Researcher: The target is the bacterial DNA replication and repair protein RuvA, possibly a single domain, and the binder is an antibody Fv.

Target: MLNIRAPHVWIVRVQGESMRDAGIYDGGVLIVDRSITARTGQIVLAYVDNQPLVKRLAKAPDDRWLLESAHPDYKTITPDQYGSIDVFGVVTWDLTKHVR

Starting design: VH: QVQLVQSGGEVKKPGASVKVSCKASGYTFTKDGISWVRQAPGQGLEWMGWILPEFGLTNYEQKFQGRVTMTTDTSTGTAYMELRSLTSDDTAVYYCARKLLPTVDGPPNGGMDVWGQGTTVTVSS VL: DIQLTQSPDSLAVSLGERATINCKSSQSLSYGPGNINGLAWYQQKPGQPPKLLIYWASRRASGVPDRFSGSGSGTDFTLTISSLQAEDVAVYYCQQDYSLTYTFGGGTKVDIK

Predicted complex (target, then binder):
């Protein structure tokens, strides 16, 4: 159930296409829950080298996060490609309005 | 030029309801939120709640939950705030304000950047 | 719930002098690695709606004079008016932009001494 009253829930607007094939579209709205412990396979909002990104989490062999896109033109970000990562929260819903 | 223009002041009796309107112009109404903020005479600003018009999503401050309803009419670009079961403690100026919705990777968004002129609601016996 | 405490409640400052207003949050307002803080400042003159001055703790809103500046991070924030002008007589409010409940500080009244 969608619930935005909790203090750990955030709402952000999507810019970009990197998660298109996971159903997250440019101009959509994400519901982000900061109380959920992030796990492999979940879509997250994360700060990577202080830049906010929406990606799917996976684990590298050294137990650091891989950041997977859902778009053929976007490559997985590997641990060797970032200096810092802070998983802000787990995306629980995305909203896209198809009727104006 | 972005503007929010509110309905006129009202005098109400205890137990009544009030519905304040806030008409937006100069921007795409559905893309950002509308906050409602009130100010009792001689007092500070009190956030009441927020609505995202695109989806009709609302978030109300706990003390108003159950007494307030925030809605929009996207065809006219108008937001509404209805406060029910009024008491004298609800005497205040009621403001609407545009609350920019943060973007994942866009430029900084923040604050309530455009405010309506305010609507005085007086609740008296 | 995030509580914001402003200090002082009021101050009187001579024209051209520096005014300093503090806001303390009950919890950190830092986004992610600590570079973005969800804190805004507003000016409210008598009989007028509030006007946004500062967002993200330190970014001046469009049209706001250079004498207004914001600083701080985490839980402690400051609004500075470097050279007070007559038109700066107002009440100033901080407001957290960190959670969806957007609470305000209690306000600080600034007067000319």
């Amino acid at each position: 159930m969608l619930n935005i009253r909790a203090p750990h829930v955030w709402i952000v607007r999507v810019q970009g296409e990197s998660m298109r094939d996971a159903g997250i579209y440019d101009g959509g709205v994400l519901i982000v829950d900061r109380s959920i412990t992030a796990r492999t396979g979940q879509i997250v909002l994360a700060y990577v080298d202080n830049q906010p990104l929406v990606k799917r989490l996976a684990k590298a062999p050294d137990d650091r996060w891989l950041l997977e896109s859902a778009h053929p033109d976007y490559k997985t970000i590997t641990p060797d490609q970032y200096g810092s990562i802070d998983v802000f929260g787990v995306v629980t819903w995305d909203l896209t309005k198809h009727v104006r | 030029q972005v503007q929010l223009v509110q309905s006129g002041g009202e005098v109400k009796k205890p137990g009544a309801s009030v519905k304040v309107s806030c008409k937006a112009s100069g921007y795409t109404f559905t893309k950002d939120g509308i906050s409602w903020v009130r100010q009792a005479p001689g007092q500070g600003l009190e956030w009441m709640g927020w609505i995202l018009p695109e989806f009709g999503l609302t978030n109300y401050e706990q003390k108003f939950q159950g007494r307030v309803t925030m809605t929009t009419d996207t065809s006219t670009g108008t937001a509404y705030m209805e406060l029910r079961s009024l008491t004298s403690d609800d005497t205040a100026v009621y403001y609407c304000a545009r609350k920019l919705l943060p973007t994942v990777d866009g430029p900084p968004n923040g604050g309530m950047d455009v405010w309506g002129q305010g609507t005085t609601v007086t609740v008296s016996s | 719930d995030i509580q914001l405490t402003q200090s002082p409640d009021s101050l009187a400052v001579s024209l051209g002098e520096r005014a300093t207003i503090n806001c303390k949050s009950s919890q950190s307002l830092s986004y992610g690695p600590g570079n973005i803080n969800g804190l805004a400042w507003y000016q409210q003159k008598p009989g007028q709606p509030p006007k946004l001055l500062i967002y993200w703790a330190s970014r001046r809103a469009s049209g706001v004079p250079d004498r207004f500046s914001g600083s701080g991070s985490g839980t402690d924030f400051t609004l500075t008016i470097s050279s007070l002008q007559a038109e700066d007589v107002a009440v100033y409010y901080c407001q957290q932009d960190y959670s969806l409940t957007y609470t305000f500080g209690g306000g600080t009244k600034v007067d000319i001494k």

Where is the site?

Modeller: It centres on the target strand from W10 to R13, with neighbouring strands and loops. No experiment stands behind these structures or outcomes; all are predictions. Numbering is sequential along each chain. Binder residues carry VH or VL, and unprefixed residues are the target's.

Researcher: The first step is VH F55T/T103S. VH F55 in CDR-H2 rests against V29, L95, T96 and K97, and VH T103 in CDR-H3 against R13 and Q15. Is the predicted effect enhancing, neutral or detrimental?

Modeller: Detrimental. The threonine keeps only L95, and the serine hardly reaches its partners. Smaller side chains probably leave both surfaces poorly covered.

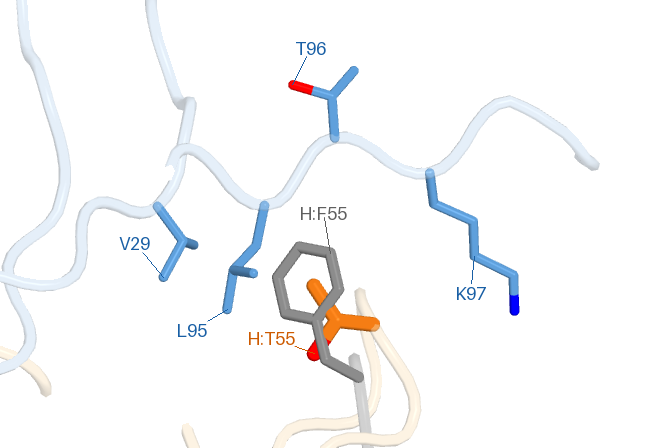
VH F55T beside V29, L95, T96 and K97, with the old side chain gray, the new one orange and target residues blue. Dashes in these pictures mark polar contacts in a single prediction; the discussion ignores those that don't recur across predictions.

Researcher: VH L52I/F55N/T58P replaces that same phenylalanine and two CDR-H2 neighbours that only graze the target. Does it favour or disfavour predicted binding?

Modeller: It strongly disfavours it. No reliable pose emerges, so contacts cannot explain the result, though losing the aromatic ring may contribute.

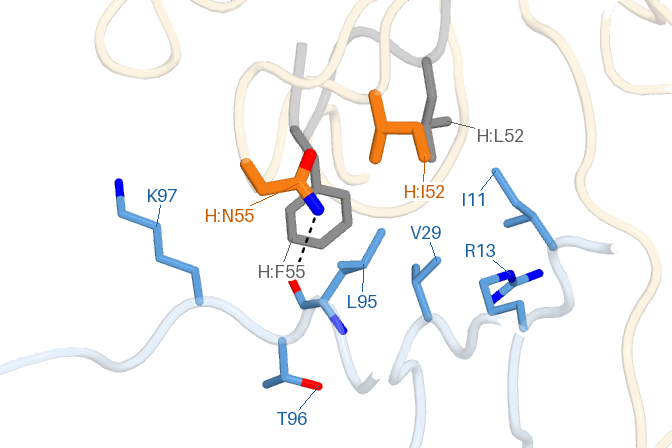
VH L52I/F55N near I11, R13, V29 and L95.

Researcher: Next is VH K31Q/P102F/VL Y31D. VH K31 in CDR-H1 and VH P102 in CDR-H3 hydrogen-bond to R13 through their backbones; VL Y31 in CDR-L1 touches W10. Which way does predicted binding move?

Modeller: It stays about put, and the starting design remains the incumbent. The glutamine removes a positive charge near R13, the phenylalanine reaches V12, and the aspartate trades W10 for a salt bridge with R34. Gains and losses may cancel.

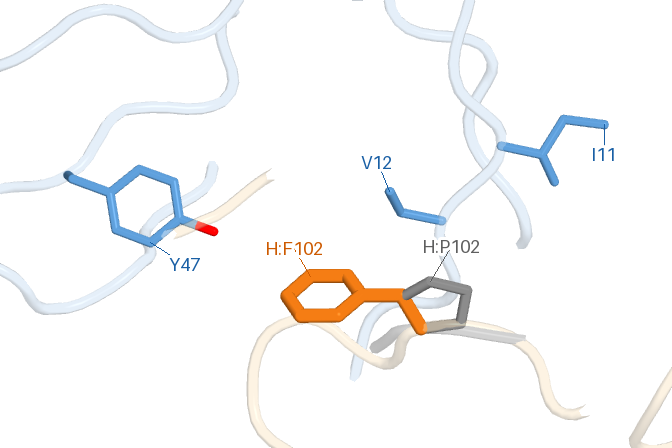
VH P102F with I11, V12 and Y47.

Researcher: In VH D105E/VL G32N, the CDR-H3 aspartate skims Q15 and P52, and the CDR-L1 glycine skims Y47 and D86. Is the variant predicted to bind more or less avidly?

Modeller: More avidly, so it becomes the incumbent. The glutamate remains peripheral, but VL N32 gains a backbone hydrogen bond to R34 and VH P102 settles against V12. Both loops may sit better.

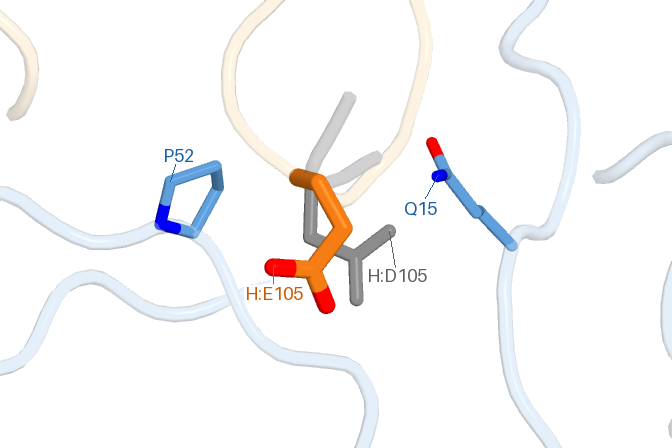
VH D105E near Q15 and P52.

Researcher: Say we make VH E54F/N59Y/P102V. In CDR-H2, VH E54 forms a salt bridge with R13 and VH N59 brushes I4 and R5; VH P102 touches W10 and V12. Predicted gain, loss or no real change?

Modeller: Loss. The salt bridge disappears, the tyrosine finds no steady partner, and the valine misses W10. Leaving R13 without its countercharge is a plausible cost.

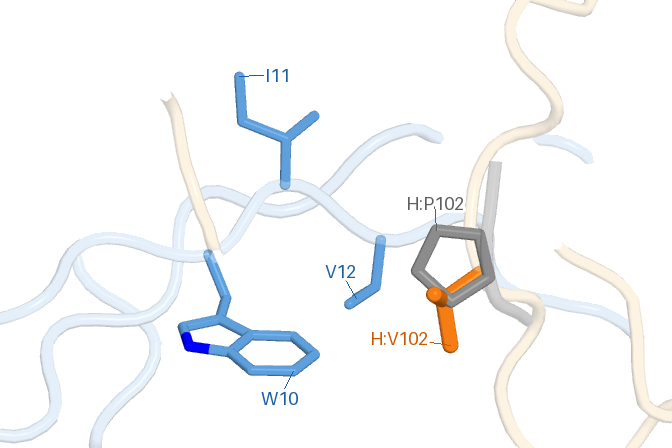
VH P102V with W10, I11 and V12.

Researcher: Consider VH E105R/VL L100W. The glutamate hardly meets the target, while the CDR-L3 leucine lies against I4, V9 and I11. How would you classify the predicted effect?

Modeller: Detrimental. The arginine reaches Q15, but the tryptophan keeps only I11. Leucine probably fits this hydrophobic patch better than a broad, rigid ring.

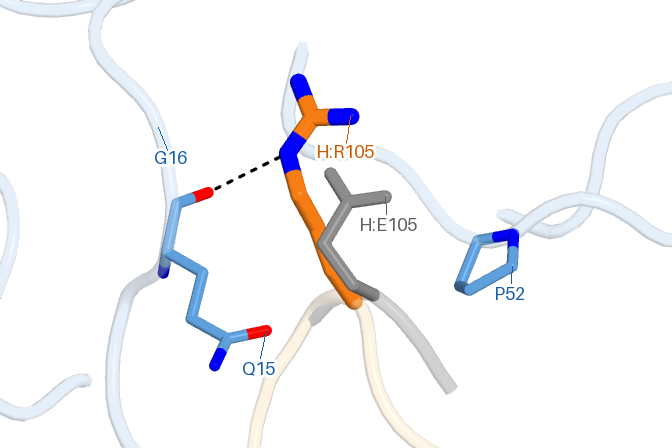
VH E105R beside Q15, G16 and P52.

Researcher: VH L52E/N59Y/VL P33L changes two marginal CDR-H2 contacts and a CDR-L1 proline lying against Y47, D86, V87 and F88. Does the prediction favour it?

Modeller: It disfavours it. The leucine leaves that surface and only grazes N50 and Q51, while neither VH edit adds a firm contact. Nothing appears to replace the proline's packing.

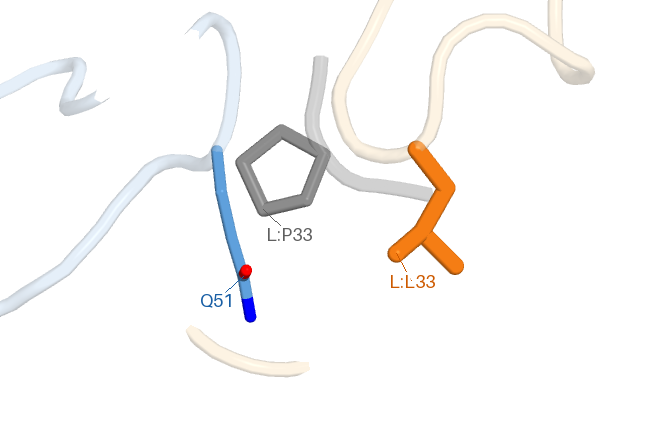
VL P33L near Q51, with the old binder overlaid on the new pose.

Researcher: VH V104E/G106E alters CDR-H3. The valine nestles among V12, L45 and V54 and pairs backbones with R13; the glycine has no steady partner. In what direction does predicted binding go?

Modeller: Downward. VH E104 touches V14 and V54 and bonds to the Q15 backbone, but loses V12, L45 and the R13 pairing. VH E106 finds nothing. A carboxylate probably suits this hydrophobic pocket poorly.

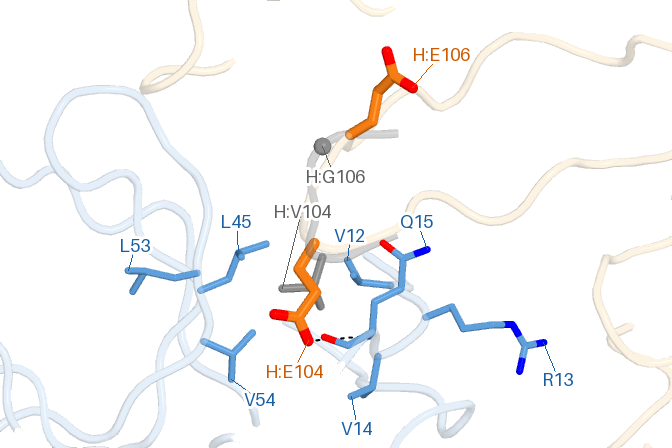
VH V104E/G106E near V12, R13, Q15, L45 and V54.

Researcher: Take VH P102L/E105D/VL L100G. The proline touches W10 and V12, the glutamate is peripheral, and the leucine covers I4, V9 and I11. More or less avid, as modelled?

Modeller: Less avid. VH L102 misses W10, and glycine all but abandons the hydrophobic patch. Those losses probably outweigh a new backbone bond between VH D105 and P52.

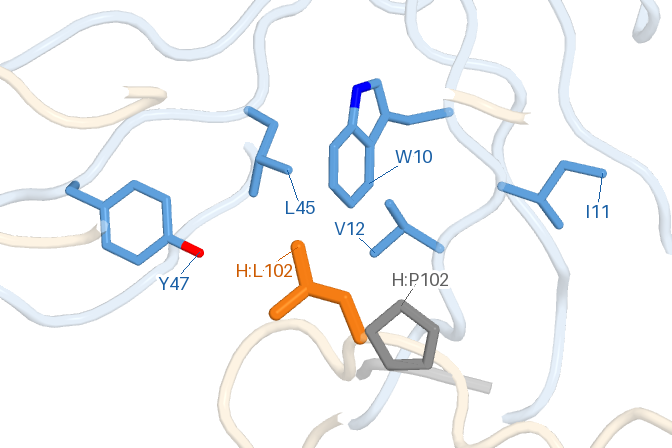
VH P102L with W10, V12, L45 and Y47.

Researcher: Suppose we introduce VH G33F/VL P33R/I36R. The CDR-H1 glycine has no steady contact; in CDR-L1, the proline meets Y47 and D86 to F88, and the isoleucine meets W10. Predicted gain or loss?

Modeller: A large gain, making this the incumbent. VH F33 reaches I11, VL R33 hydrogen-bonds with I85 and D86, and VL N32 bonds to N50. VL R36 only brushes Y47 and N50. Added hydrophobic cover and polar anchoring may both help, but no edit is isolated.

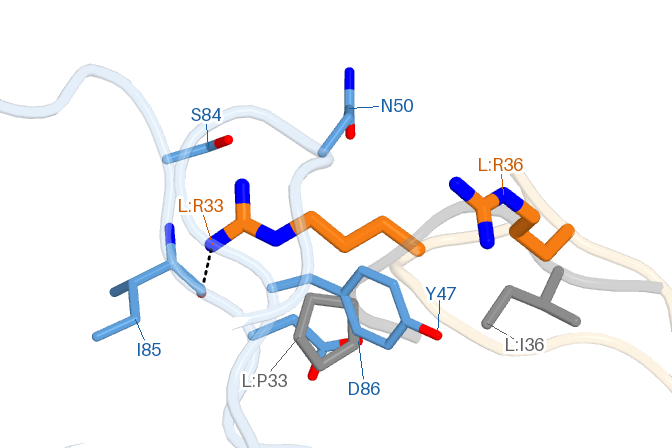
VL P33R/I36R near Y47, N50, I85 and D86, with the old binder overlaid on the new pose.

Researcher: For VH T103S/VL Y31T, the threonine leans on R13 and the tyrosine on W10, Y47 and F88. Enhancing, neutral or detrimental in the prediction?

Modeller: Detrimental. The serine again makes little contact, and VL T31 retains only F88. A small side chain probably cannot span the aromatic cluster.

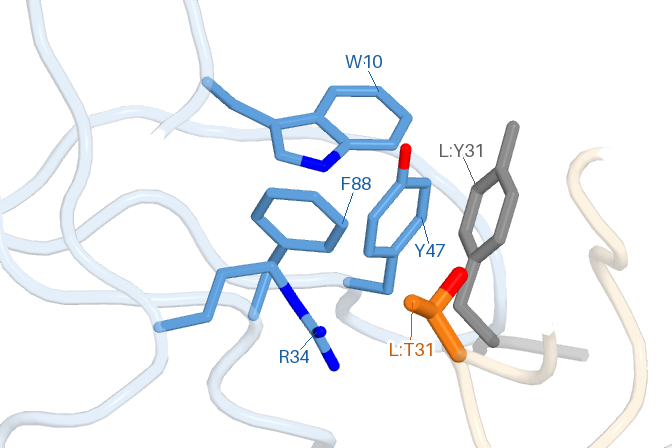
VL Y31T with W10, R34, Y47 and F88.

Researcher: VH T103I/VL G38E replaces that threonine against R13 and a CDR-L1 glycine with no steady partner. Does it favour or disfavour modelled binding?

Modeller: It does neither, and the incumbent stays. The isoleucine adds Q15 and the glutamate touches W10, so the extra contacts do not explain the unchanged outcome.

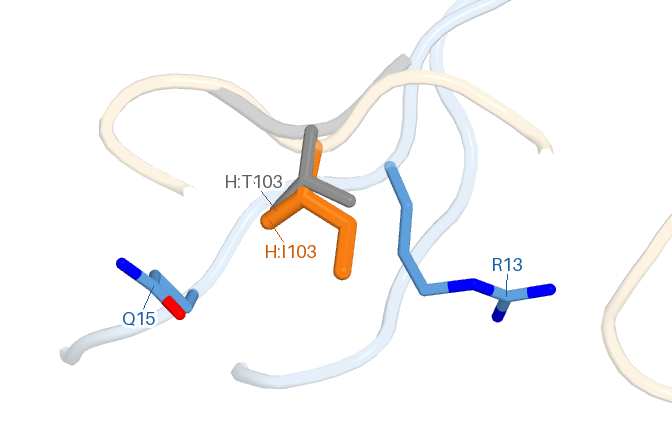
VH T103I beside R13 and Q15.

Researcher: VH P102F/T103I combines two edits seen separately. The proline now offers only its backbone bond to R13, and the threonine touches R13. Where does predicted binding move?

Modeller: Upward, and both edits join the incumbent. VH F102 keeps the bond and covers V12 and P52, while VH I103 spans R13 and Q15. Each appeared earlier in a neutral step with other partners, so the benefit may depend on the pairing or the surrounding loops.

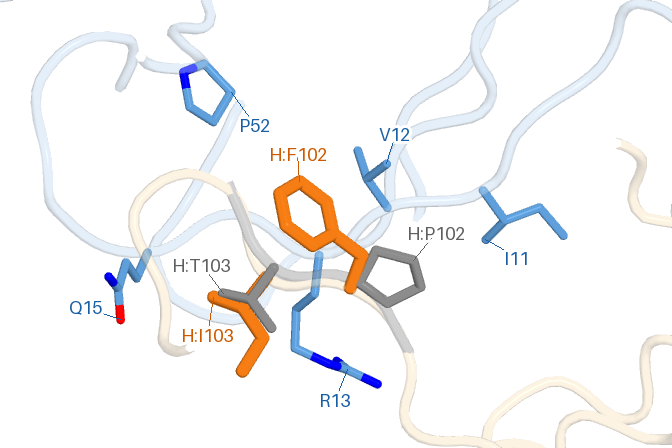
VH P102F/T103I with V12, R13, Q15 and P52.

Researcher: In VH K31H/L52W, the lysine bonds to R13 despite their like charges, and the leucine has no steady contact. Is predicted binding more or less avid?

Modeller: Less avid. The histidine keeps the bond and the tryptophan reaches I11, V29 and L95, but VH W50 loses I11 and VH F55 loses V29. The ring seems to displace its neighbours.

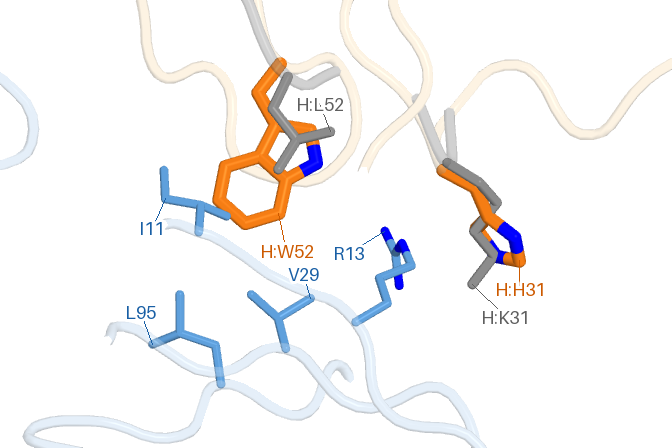
VH K31H/L52W with I11, R13, V29 and L95.

Researcher: Say we make VH G56V/I103P/VL S99G. The CDR-H2 glycine has no steady partner, the isoleucine covers R13 and Q15, and the CDR-L3 serine skims P7. Predicted gain or loss?

Modeller: Loss. The valine and new glycine contribute little, and the proline only grazes R13 and P52. VH F102 loses P52 and VH V104 loses V54, suggesting that CDR-H3 shifts.

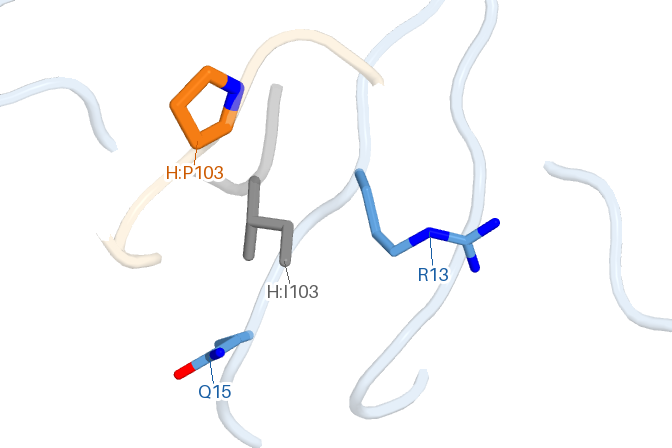
VH I103P beside R13 and Q15.

Researcher: VH F33H/F102Y/E105N replaces the ring on I11, the ring on V12 and P52, and a glutamate now touching Q15 and L53. How do you classify the predicted effect?

Modeller: Detrimental. Contacts with I11, P52 and L53 go, respectively, although the backbone bonds survive. The more polar rings may suit these hydrophobic surfaces less well.

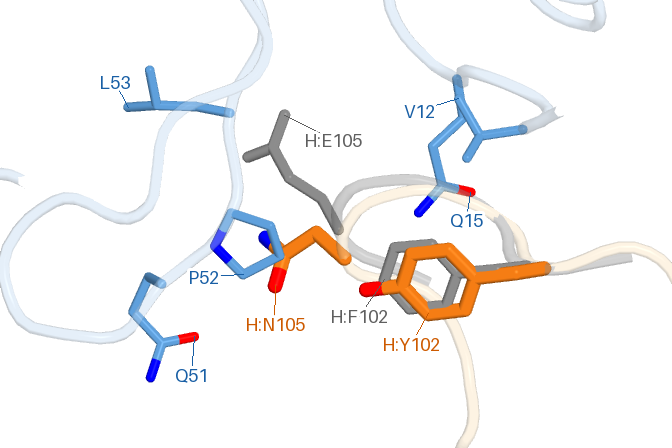
VH F102Y/E105N with V12, Q15, P52 and L53.

Researcher: In VH L101Y/VL Y31F/Y98D, the CDR-H3 leucine covers I11 to R13, VL Y31 meets the aromatic cluster, and VL Y98 in CDR-L3 hydrogen-bonds to W10 and R34. Is predicted binding favoured?

Modeller: It is disfavoured. VH Y101 adds V29, but VL F31 trades Y47 for R34, and VL D98 loses the R34 bond. Removing both VL hydroxyls may be costly.

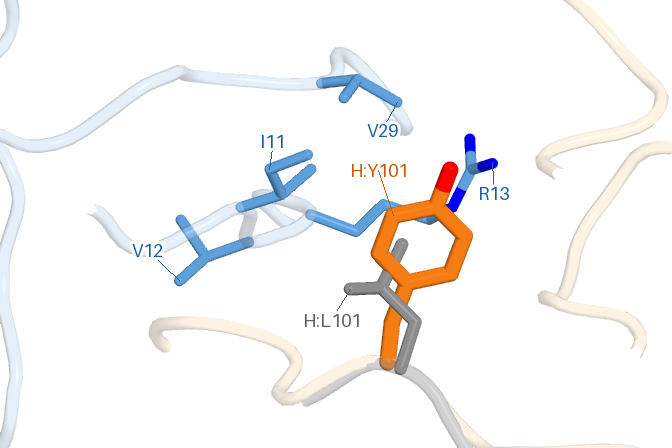
VH L101Y with I11, V12, R13 and V29.

Researcher: Which design is best overall?

Modeller: The incumbent, carrying VH G33F/P102F/T103I/D105E/VL G32N/P33R/I36R. It has a confidently modelled interface and is predicted to bind far better than the start.

Its sequence: VH: QVQLVQSGGEVKKPGASVKVSCKASGYTFTKDFISWVRQAPGQGLEWMGWILPEFGLTNYEQKFQGRVTMTTDTSTGTAYMELRSLTSDDTAVYYCARKLLFIVEGPPNGGMDVWGQGTTVTVSS VL: DIQLTQSPDSLAVSLGERATINCKSSQSLSYNRGNRNGLAWYQQKPGQPPKLLIYWASRRASGVPDRFSGSGSGTDFTLTISSLQAEDVAVYYCQQDYSLTYTFGGGTKVDIK

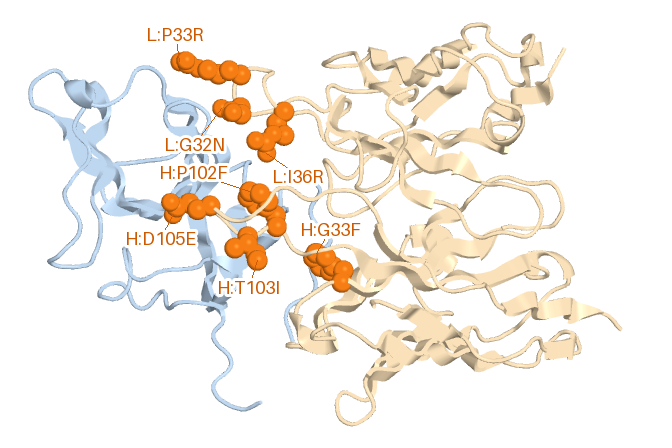
The whole complex, with the target pale blue, the binder pale orange and side chains that differ from the start as orange spheres.

Researcher: What does this target want from a binder?

Modeller: The predictions favour CDR-H3 pairing its backbone with R13 while presenting hydrophobic side chains: VH L101, F102, I103 and V104. They also favour phenylalanines at VH 33 and 55 to cover I11 and the L95 patch, and VH E54 to balance R13. On the other chain, they favour VL Y31 against the aromatic cluster, VL L100 on the hydrophobic patch, and hydrogen bonds from VL N32, R33 and Y98.

Since edits came in groups, individual preferences remain inferences. The predictions argue against shrinking VH F55, VH I103 or VL L100, burying charge at VH 104, and placing tryptophan at VH 52 or VL 100.